Q: How does a nanobody grip a helical surface where glutamates and arginines surround a few hydrophobic side chains? That is the problem posed by this YdhG-like domain-containing protein from Actinomycetes.

Target: MHMTVIDDYLAGYDGEHRRLMDQLRALIEQLAPQAEQAMAWGMPTYKVNGNLVHFAAGKRHVGFYPGADGVALVAERADAMGLKRSKGAIQFPLDRPLPVELVTEVVRFRLEQQLAKRR

Starting nanobody: EVQLLESGGGEVQPGGSLRLSCAASGFTVSSYIMHWYRQAPGKQREWVSTILDRGRTGYASSVKGRFTISRDNAKNTLYLQMSSLRAEDTAVYYCAKLGYDSRTGKLQMYWGQGTLVTVKP

Backbone model:
Amino acid sequence: MHMTVIDDYLAGYDGEHRRLMDQLRALIEQLAPQAEQAMAWGMPTYKVNGNLVHFAAGKRHVGFYPGADGVALVAERADAMGLKRSKGAIQFPLDRPLPVELVTEVVRFRLEQQLAKRR
Amino acid sequence: EVQLLESGGGEVQPGGSLRLSCAASGFTVSSYIMHWYRQAPGKQREWVSTILDRGRTGYASSVKGRFTISRDNAKNTLYLQMSSLRAEDTAVYYCAKLGYDSRTGKLQMYWGQGTLVTVKP
């Protein structure tokens, strides 16, 4: 089996961190199969004409980093769902299911932003 | 053939309002994620607003509360209602969608030609 840099990162996690990050990875790769995988800032990173999204384990959450516009797109929904957020990040608590619809909308939006860039 | 034709731009005083339209042909607006972008002189194109294919909307923080994206599916037209306009909103506004380019075999963004909005100082 040939391991990617993201496989190497995930090998260090089990339990609910691993469960959520596996779900995030599967969803991102389904939505953006053309994305290059890399590590940036110590985080699993997907790239399409630059950074698309990152994710990483936090202490009691998984951090999702779609950039400021990605957070802005869903900010009110994230707040209504009780998800902590900052300008460029949304936190997914370990004790809740991944919000698949929200992640899907953000990744699709960010992909279109990256495809809007000229090469 | 995909075509996007923006209209409704013009000159306006600070605090004023304008409604931009984007008439679409060659596809059904409600089947796609649709966007407004803008580009001020000497700056990079920046995201303004998006309506998702299921109808949810989102806005850049600089325009939230002042701009409203909408669509009229019967007219196959996207709109941007702008209010409380400021000098920094001066830009050429573009509507856009992702599409398949059969010449290259790749997905790409399709852009209209743009409509100029000028907010006087």
């Amino acid at each position: 089996m040939h391991m990617t840099v993201i496989d190497d990162y995930l090998a260090g996690y089990d339990g609910e961190h691993r469960r959520l990050m596996d779900q995030l990875r599967a969803l991102i790769e389904q939505l953006a199969p053309q994305a290059e995988q890399a590590m940036a800032w110590g985080m699993p990173t997907y790239k399409v004409n630059g950074n698309l999204v990152h994710f990483a384990a936090g202490k009691r959450h998984v951090g999702f980093y779609p950039g400021a516009d990605g957070v802005a797109l869903v900010a009110e929904r994230a707040d209504a769902m009780g998800l902590k957020r900052s300008k460029g990040a949304i936190q997914f608590p370990l004790d809740r299911p991944l919000p698949v619809e929200l992640v899907t909308e953000v990744v699709r939006f960010r992909l279109e932003q990256q495809l809007a860039k000229r090469r | 053939e995909v075509q996007l034709l923006e209209s409704g731009g013009g000159e306006v005083q600070p605090g004023g309002s304008l409604r931009l339209s984007c008439a679409a042909s060659g596809f059904t607006v409600s089947s796609y994620i649709m966007h407004w972008y803008r580009q001020a002189p000497g700056k990079q194109r920046e995201w303004v607003s998006t309506i998702l294919d299921r109808g949810r909307t989102g806005y850049a923080s600089s325009v939230k509360g002042r701009f409203t994206i909408s669509r009229d599916n019967a007219k196959n037209t996207l709109y941007l209602q702008m209010s409380s306009l400021r000098a920094e909103d001066t830009a050429v506004y573009y509507c856009a969608k992702l599409g398949y380019d059969s010449r290259t075999g790749k997905l790409q963004m399709y852009w209209g030609q743009g409509t100029l909005v000028t907010v006087k100082p």

A: It must cover nonpolar surface while accommodating charges of both signs. All structures and binding outcomes here come from computation rather than experiment. Mutations are always in the binder, and numbering runs sequentially along each chain, with no antibody scheme.

Q: What does p.Leu52Phe + p.Gly105Gln do?

A: Leu52 in CDR2 rests against target Glu105, while Gly105 in CDR3 has no lasting contact. The pair is expected to help, and the mutant becomes the parent sequence, the basis for further mutations. Phe52 also reaches target Leu73, whereas Gln105 finds no steady partner. In the framework, Lys64 trades its salt bridge to target Glu76 for a hydrogen bond to the Ala72 backbone, and Trp111 leaves target Ala116. Extra hydrophobic packing may explain the gain, but neither mutation is isolated.

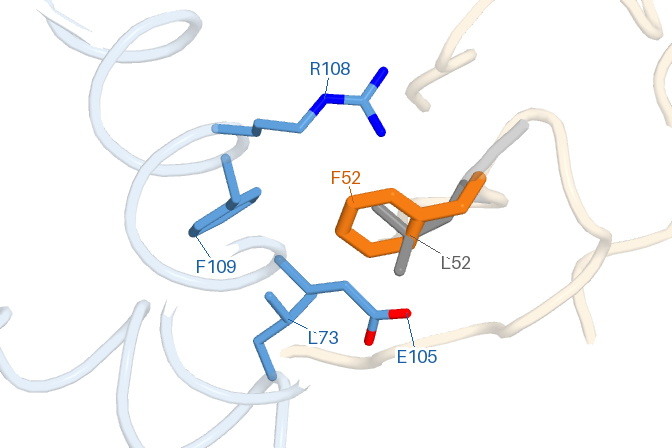
The p.Leu52Phe site, with the old side chain gray, the new one orange, and target Leu73, Glu105, Arg108 and Phe109 blue. Here and below, any dashes link polar atoms that lie close in one sampled model; the text follows the consensus of the predictions, so the two can differ.

Q: And p.His35Ile + p.Asp53Glu?

A: His35 in CDR1 hydrogen-bonds to target Glu112, and Asp53 in CDR2 forms a salt bridge with target Arg108. This mutant is a far poorer predicted binder, with no reliable placement on the target. Isoleucine cannot make the hydrogen bond, and the longer glutamate may misalign the bridge; either could be responsible.

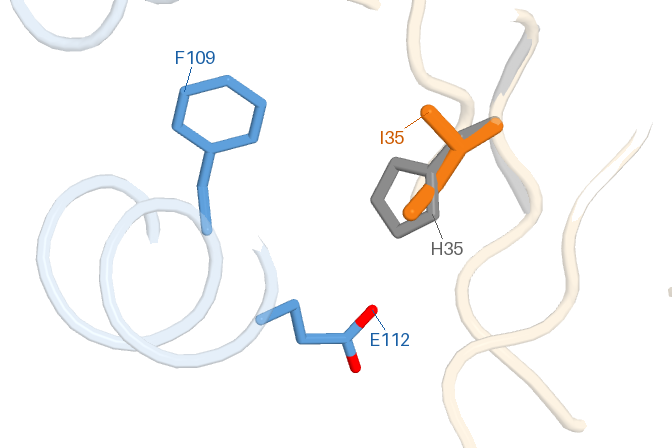
p.His35Ile overlaid on the parent pose, near target Phe109 and Glu112.

Q: What about p.Ile33Trp?

A: Ile33 in CDR1 lies against target Arg108 and Glu112. The mutation is expected to hurt. Trp33 touches target Glu105, Arg108 and Phe109, but binder Asp53 loses its salt bridge and binder Thr50 leaves target Phe109. Binder Lys64 reverts to its earlier pairing. The bulky ring may disturb its neighbours.

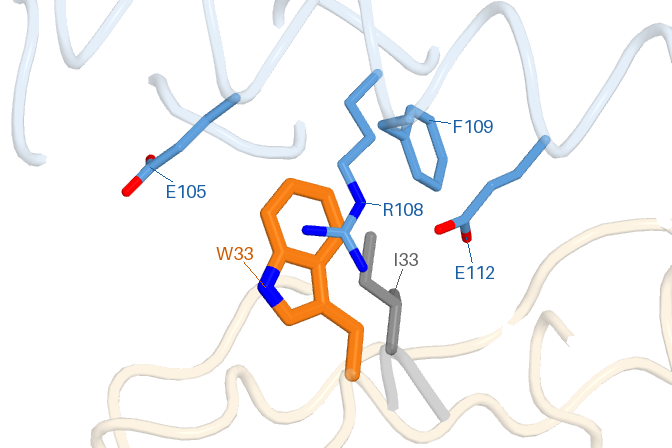
p.Ile33Trp with target Glu105, Arg108, Phe109 and Glu112.

Q: How does p.Arg56Thr fare?

A: Arg56 in CDR2 forms salt bridges with target Glu101 and Glu105 but also presses against target Arg77. The change is predicted to stabilize the complex and joins the parent sequence. Thr56 hydrogen-bonds to Glu105. Relief from repulsion between the arginines probably outweighs the lost bridges.

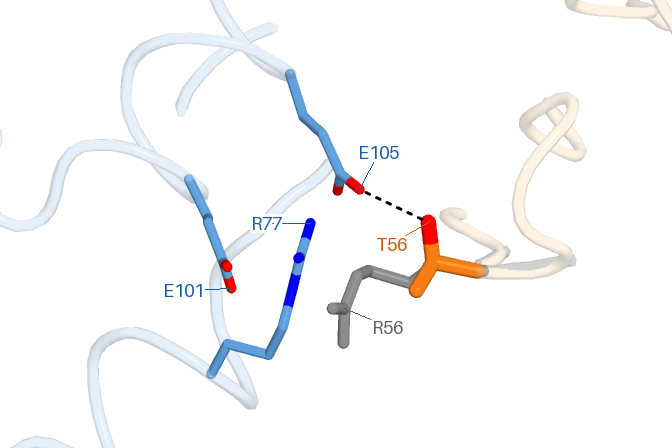
p.Arg56Thr with target Arg77, Glu101 and Glu105.

Q: What happens with p.Leu98Arg + p.Met109Arg?

A: Both sit in CDR3, where Leu98 touches target Glu112 and Leu115, and Met109 touches target Glu112 and Ala116. The pair is predicted to destabilize the complex severely, leaving no trustworthy pose. Despite the nearby glutamate, partly burying two charges may cost too much, though their separate effects are unknown.

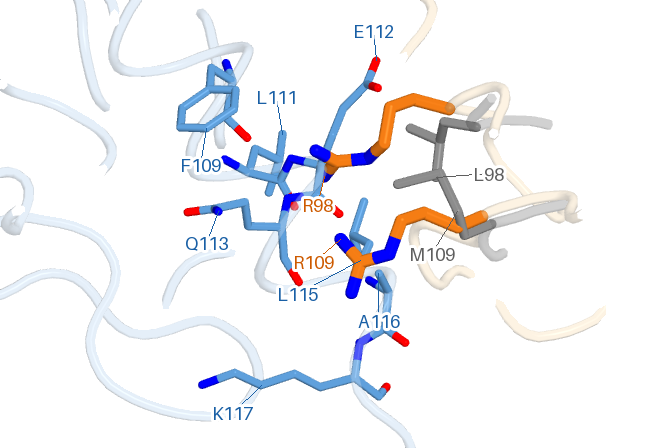
p.Leu98Arg + p.Met109Arg overlaid on the parent pose, around target Glu112, Leu115 and Ala116.

Q: What does p.Ile33Trp do with Thr56 in the binder?

A: Ile33 still contacts target Arg108 and Glu112. Here the mutation is expected to hurt greatly, and no convincing complex emerges. Crowding is plausible, with a cost that seems to depend on the surrounding sequence.

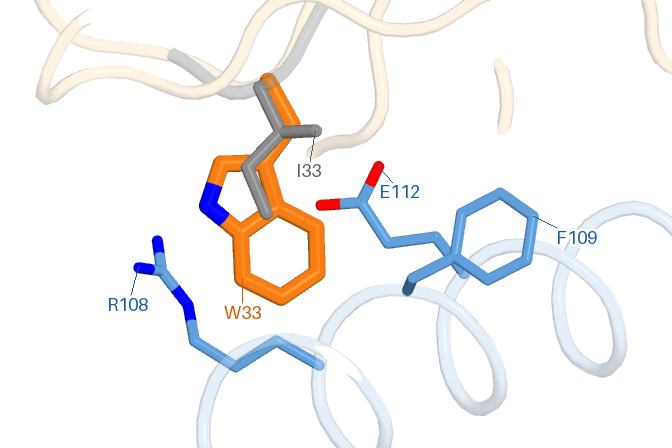
p.Ile33Trp overlaid on the parent pose, beside target Arg108, Phe109 and Glu112.

Q: And p.Arg54Tyr?

A: In this parent sequence, Arg54 in CDR2 only grazes target Glu101 and Glu105. The mutant is a much poorer predicted binder and cannot be placed reliably. Such light contacts hardly explain that, although attraction to the glutamates could act at a distance.

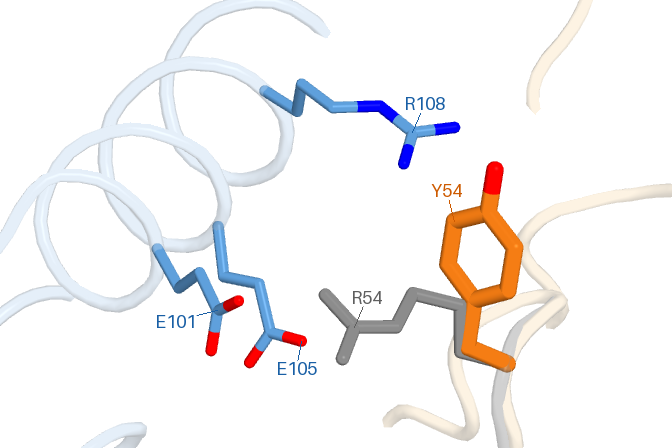
p.Arg54Tyr overlaid on the parent pose, near target Glu101, Glu105 and Arg108.

Q: What is the effect of p.Leu98Glu?

A: Leu98 sits against target Glu112 and Leu115. Glutamate is expected to hurt badly, and its contacts are uncertain. It would put negative charge beside Glu112 and probably sacrifice hydrophobic packing with Leu115.

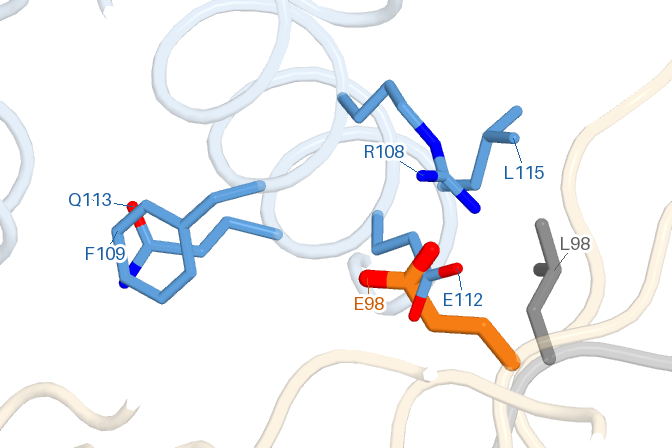
p.Leu98Glu overlaid on the parent pose, around target Glu112 and Leu115.

Q: How about p.Phe52Tyr?

A: Phe52 contacts target Leu73 and Glu105. Adding the hydroxyl is predicted to destabilize the complex sharply, with no dependable pose. The polar group may lack room or a hydrogen-bond partner in a spot that accepts leucine and phenylalanine.

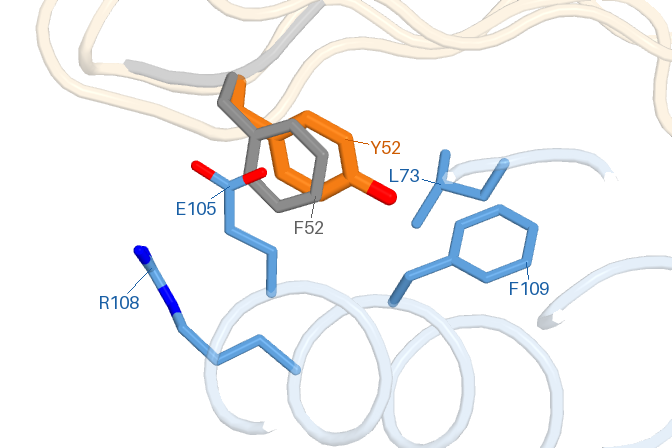
p.Phe52Tyr overlaid on the parent pose, around target Leu73 and Glu105.

Q: What comes of p.His35Glu?

A: His35 both touches and hydrogen-bonds to target Glu112. The result is a far poorer predicted binder whose position is unresolved. Facing carboxylates would likely replace the hydrogen bond with repulsion.

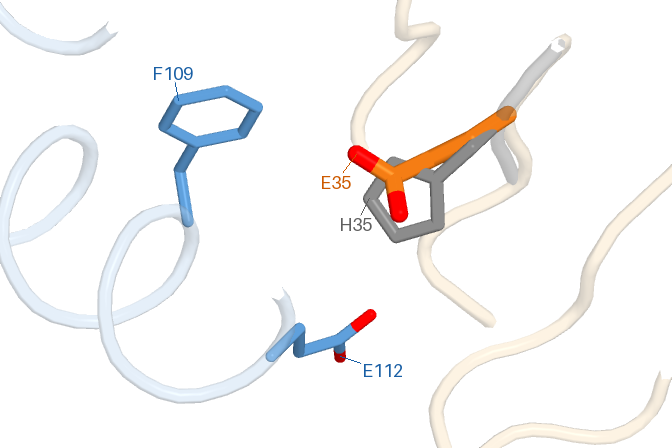
p.His35Glu overlaid on the parent pose, beside target Phe109 and Glu112.

Q: And p.Asp53Phe?

A: Asp53 pairs with target Arg108. This mutation is expected to hurt greatly and gives no credible arrangement. A ring can stack with arginine, but here that apparently cannot substitute for the salt bridge.

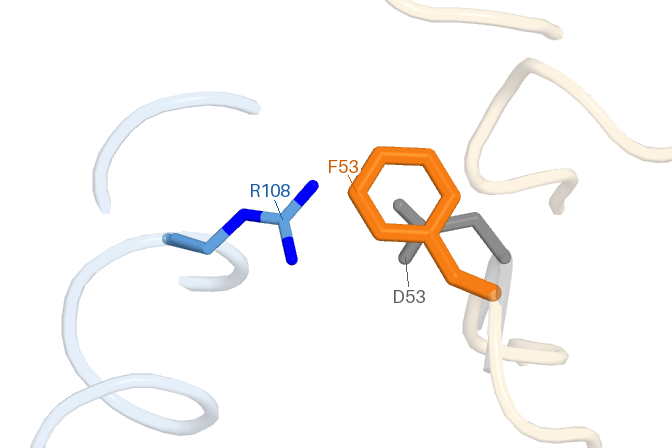
p.Asp53Phe overlaid on the parent pose, next to target Arg108.

Q: What does p.Leu98Phe do?

A: Leu98 again starts against target Glu112 and Leu115. This mutant is a better predicted binder and becomes the parent sequence. Phe98 keeps both contacts and adds target Ala116. Binder His35, Trp47 and Thr50 gain packing with target Phe109, Ala72 and Leu73, respectively, while binder His35 and Met109 lose packing with Glu112. A larger nonpolar side chain seems to fill this patch more fully.

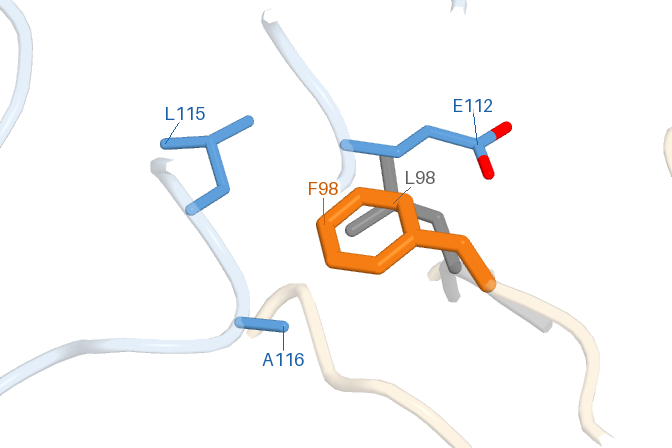
p.Leu98Phe with target Glu112, Leu115 and Ala116.

Q: What about p.Gln108Ser?

A: Gln108 in CDR3 has no persistent target contact. The mutation is predicted to destabilize the complex greatly. Ser108 has no partner either, but binder Ile33 loses target Arg108 and Glu112, binder His35 loses target Phe109, and binder Gln105 now meets target Pro33. Direct contacts at the mutated site do not explain this; the loop may change shape.

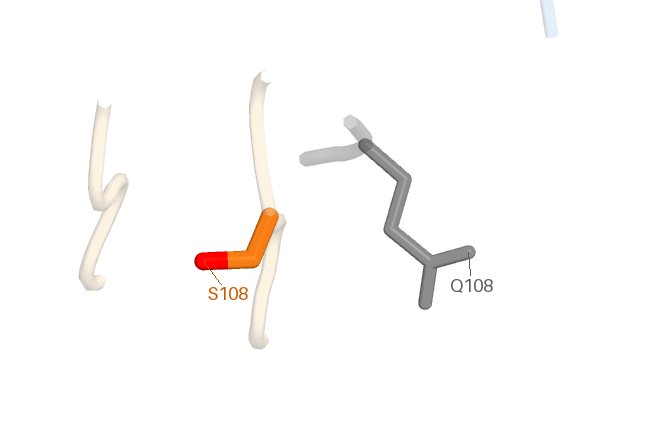
p.Gln108Ser, with no target residue near enough to draw.

Q: How does p.Arg54Met + p.Phe98Leu fare?

A: Arg54 now forms salt bridges with target Glu101 and Glu105, close to target Arg77. Phe98 covers target Glu112, Leu115 and Ala116. Together the mutations are expected to hurt severely, and no reliable pose remains. One removes a paired charge and the other reverses an earlier gain, so both may contribute.

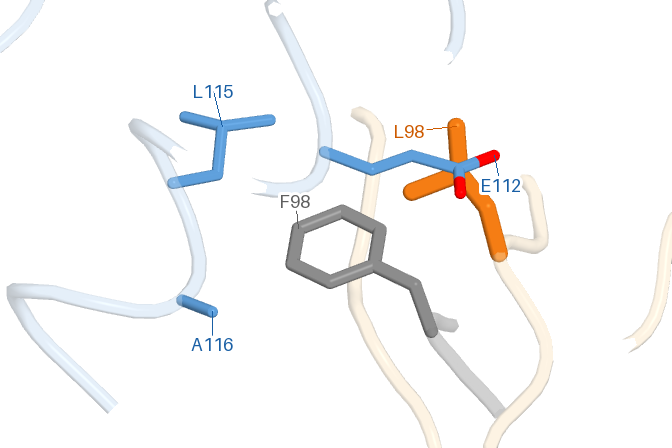
p.Phe98Leu with target Glu112, Leu115 and Ala116.

Q: And p.Arg54Ser alone?

A: Arg54 has those same bridges to target Glu101 and Glu105. Serine makes a poorer predicted binder. It only brushes Glu105, suggesting that reach and positive charge are useful here despite target Arg77.

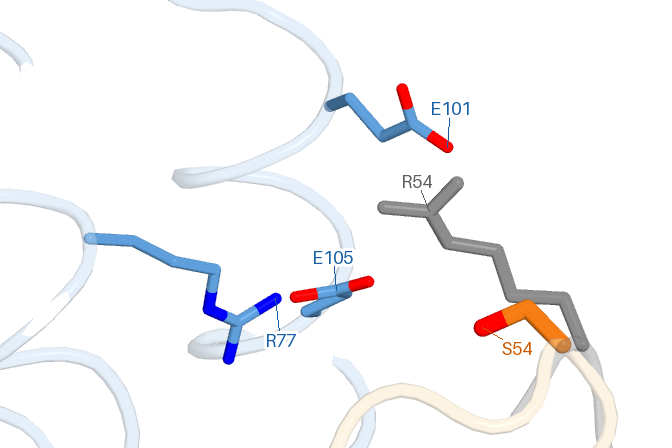
p.Arg54Ser with target Arg77, Glu101 and Glu105.

Q: What happens with p.Ile33Trp + p.Gly99His?

A: Ile33 touches target Arg108 and Glu112, while Gly99 in CDR3 has no regular partner. Predicted binding is essentially unchanged, so the parent sequence stays. Trp33 meets target Glu105, Arg108 and Phe109, and His99 makes no lasting contact. Binder Tyr100 gains a hydrogen bond to target Gln34 and packing with Leu111 and Leu115. However, binder His35 loses its hydrogen bond and its contact with target Phe109, and binder Asp53 loses its bridge. His99 may offset the tryptophan's cost by repositioning CDR3.

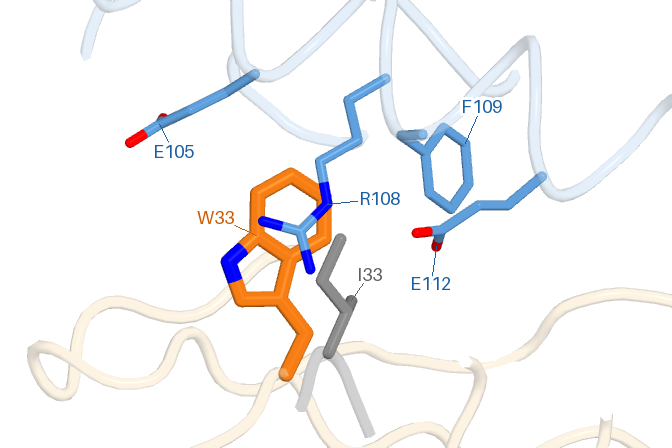
p.Ile33Trp among target Glu105, Arg108, Phe109 and Glu112.

Q: What about p.Leu107Asp?

A: Leu107 in CDR3 only skims target Leu115. The mutation is expected to make little difference and is not kept. Asp107 makes a backbone hydrogen bond with target Arg118. This position probably lies at the rim, where a charge can stay hydrated.

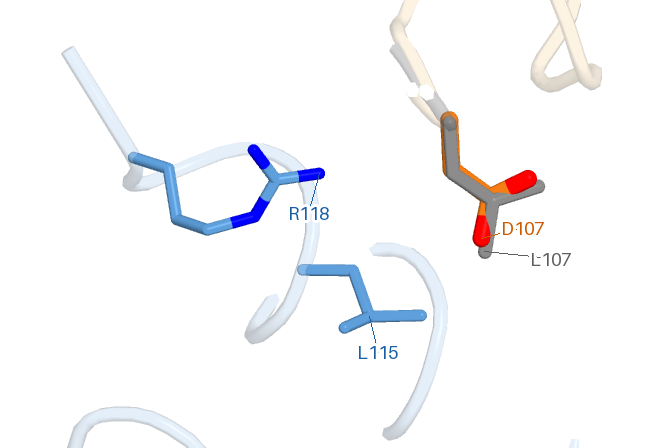
p.Leu107Asp with target Leu115 and Arg118.

Q: Where does that leave the design?

A: The best design carries p.Leu52Phe + p.Arg56Thr + p.Leu98Phe + p.Gly105Gln. It is a far better predicted binder than the starting nanobody, with a confidently modelled interface.

Final sequence: EVQLLESGGGEVQPGGSLRLSCAASGFTVSSYIMHWYRQAPGKQREWVSTIFDRGTTGYASSVKGRFTISRDNAKNTLYLQMSSLRAEDTAVYYCAKFGYDSRTQKLQMYWGQGTLVTVKP

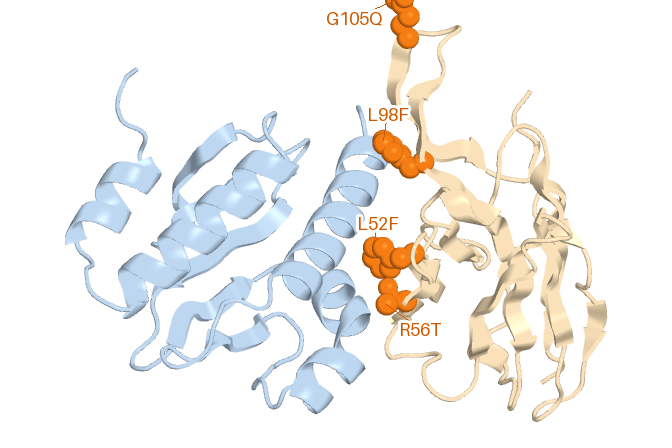
The whole final complex, with the target pale blue, the binder pale orange, and side chains that differ from the start as orange spheres.

Q: What does this target want from a binder?

A: The predictions favor nonpolar packing flanked by matched polar partners. Binder Trp47, Thr50 and Phe52 together cover target Leu73 and Phe109, while binder Phe98 and Met109 cover the patch around target Leu115 and Ala116. Compact Ile33 in the binder suits target Arg108 and Glu112.

Among polar residues, they favor His35 hydrogen-bonding to target Glu112, Asp53 pairing with target Arg108, and Arg54 reaching target Glu101 and Glu105. At binder position 56, small neutral threonine is preferred to an arginine pressed against target Arg77.

In the binder, they argue against charge at 98, an acid at 35, a ring hydroxyl at 52, tryptophan alone at 33, and loss of the charge at 53 or 54. They also favor keeping binder Gln108, which suggests that a residue can support an interface without touching the target.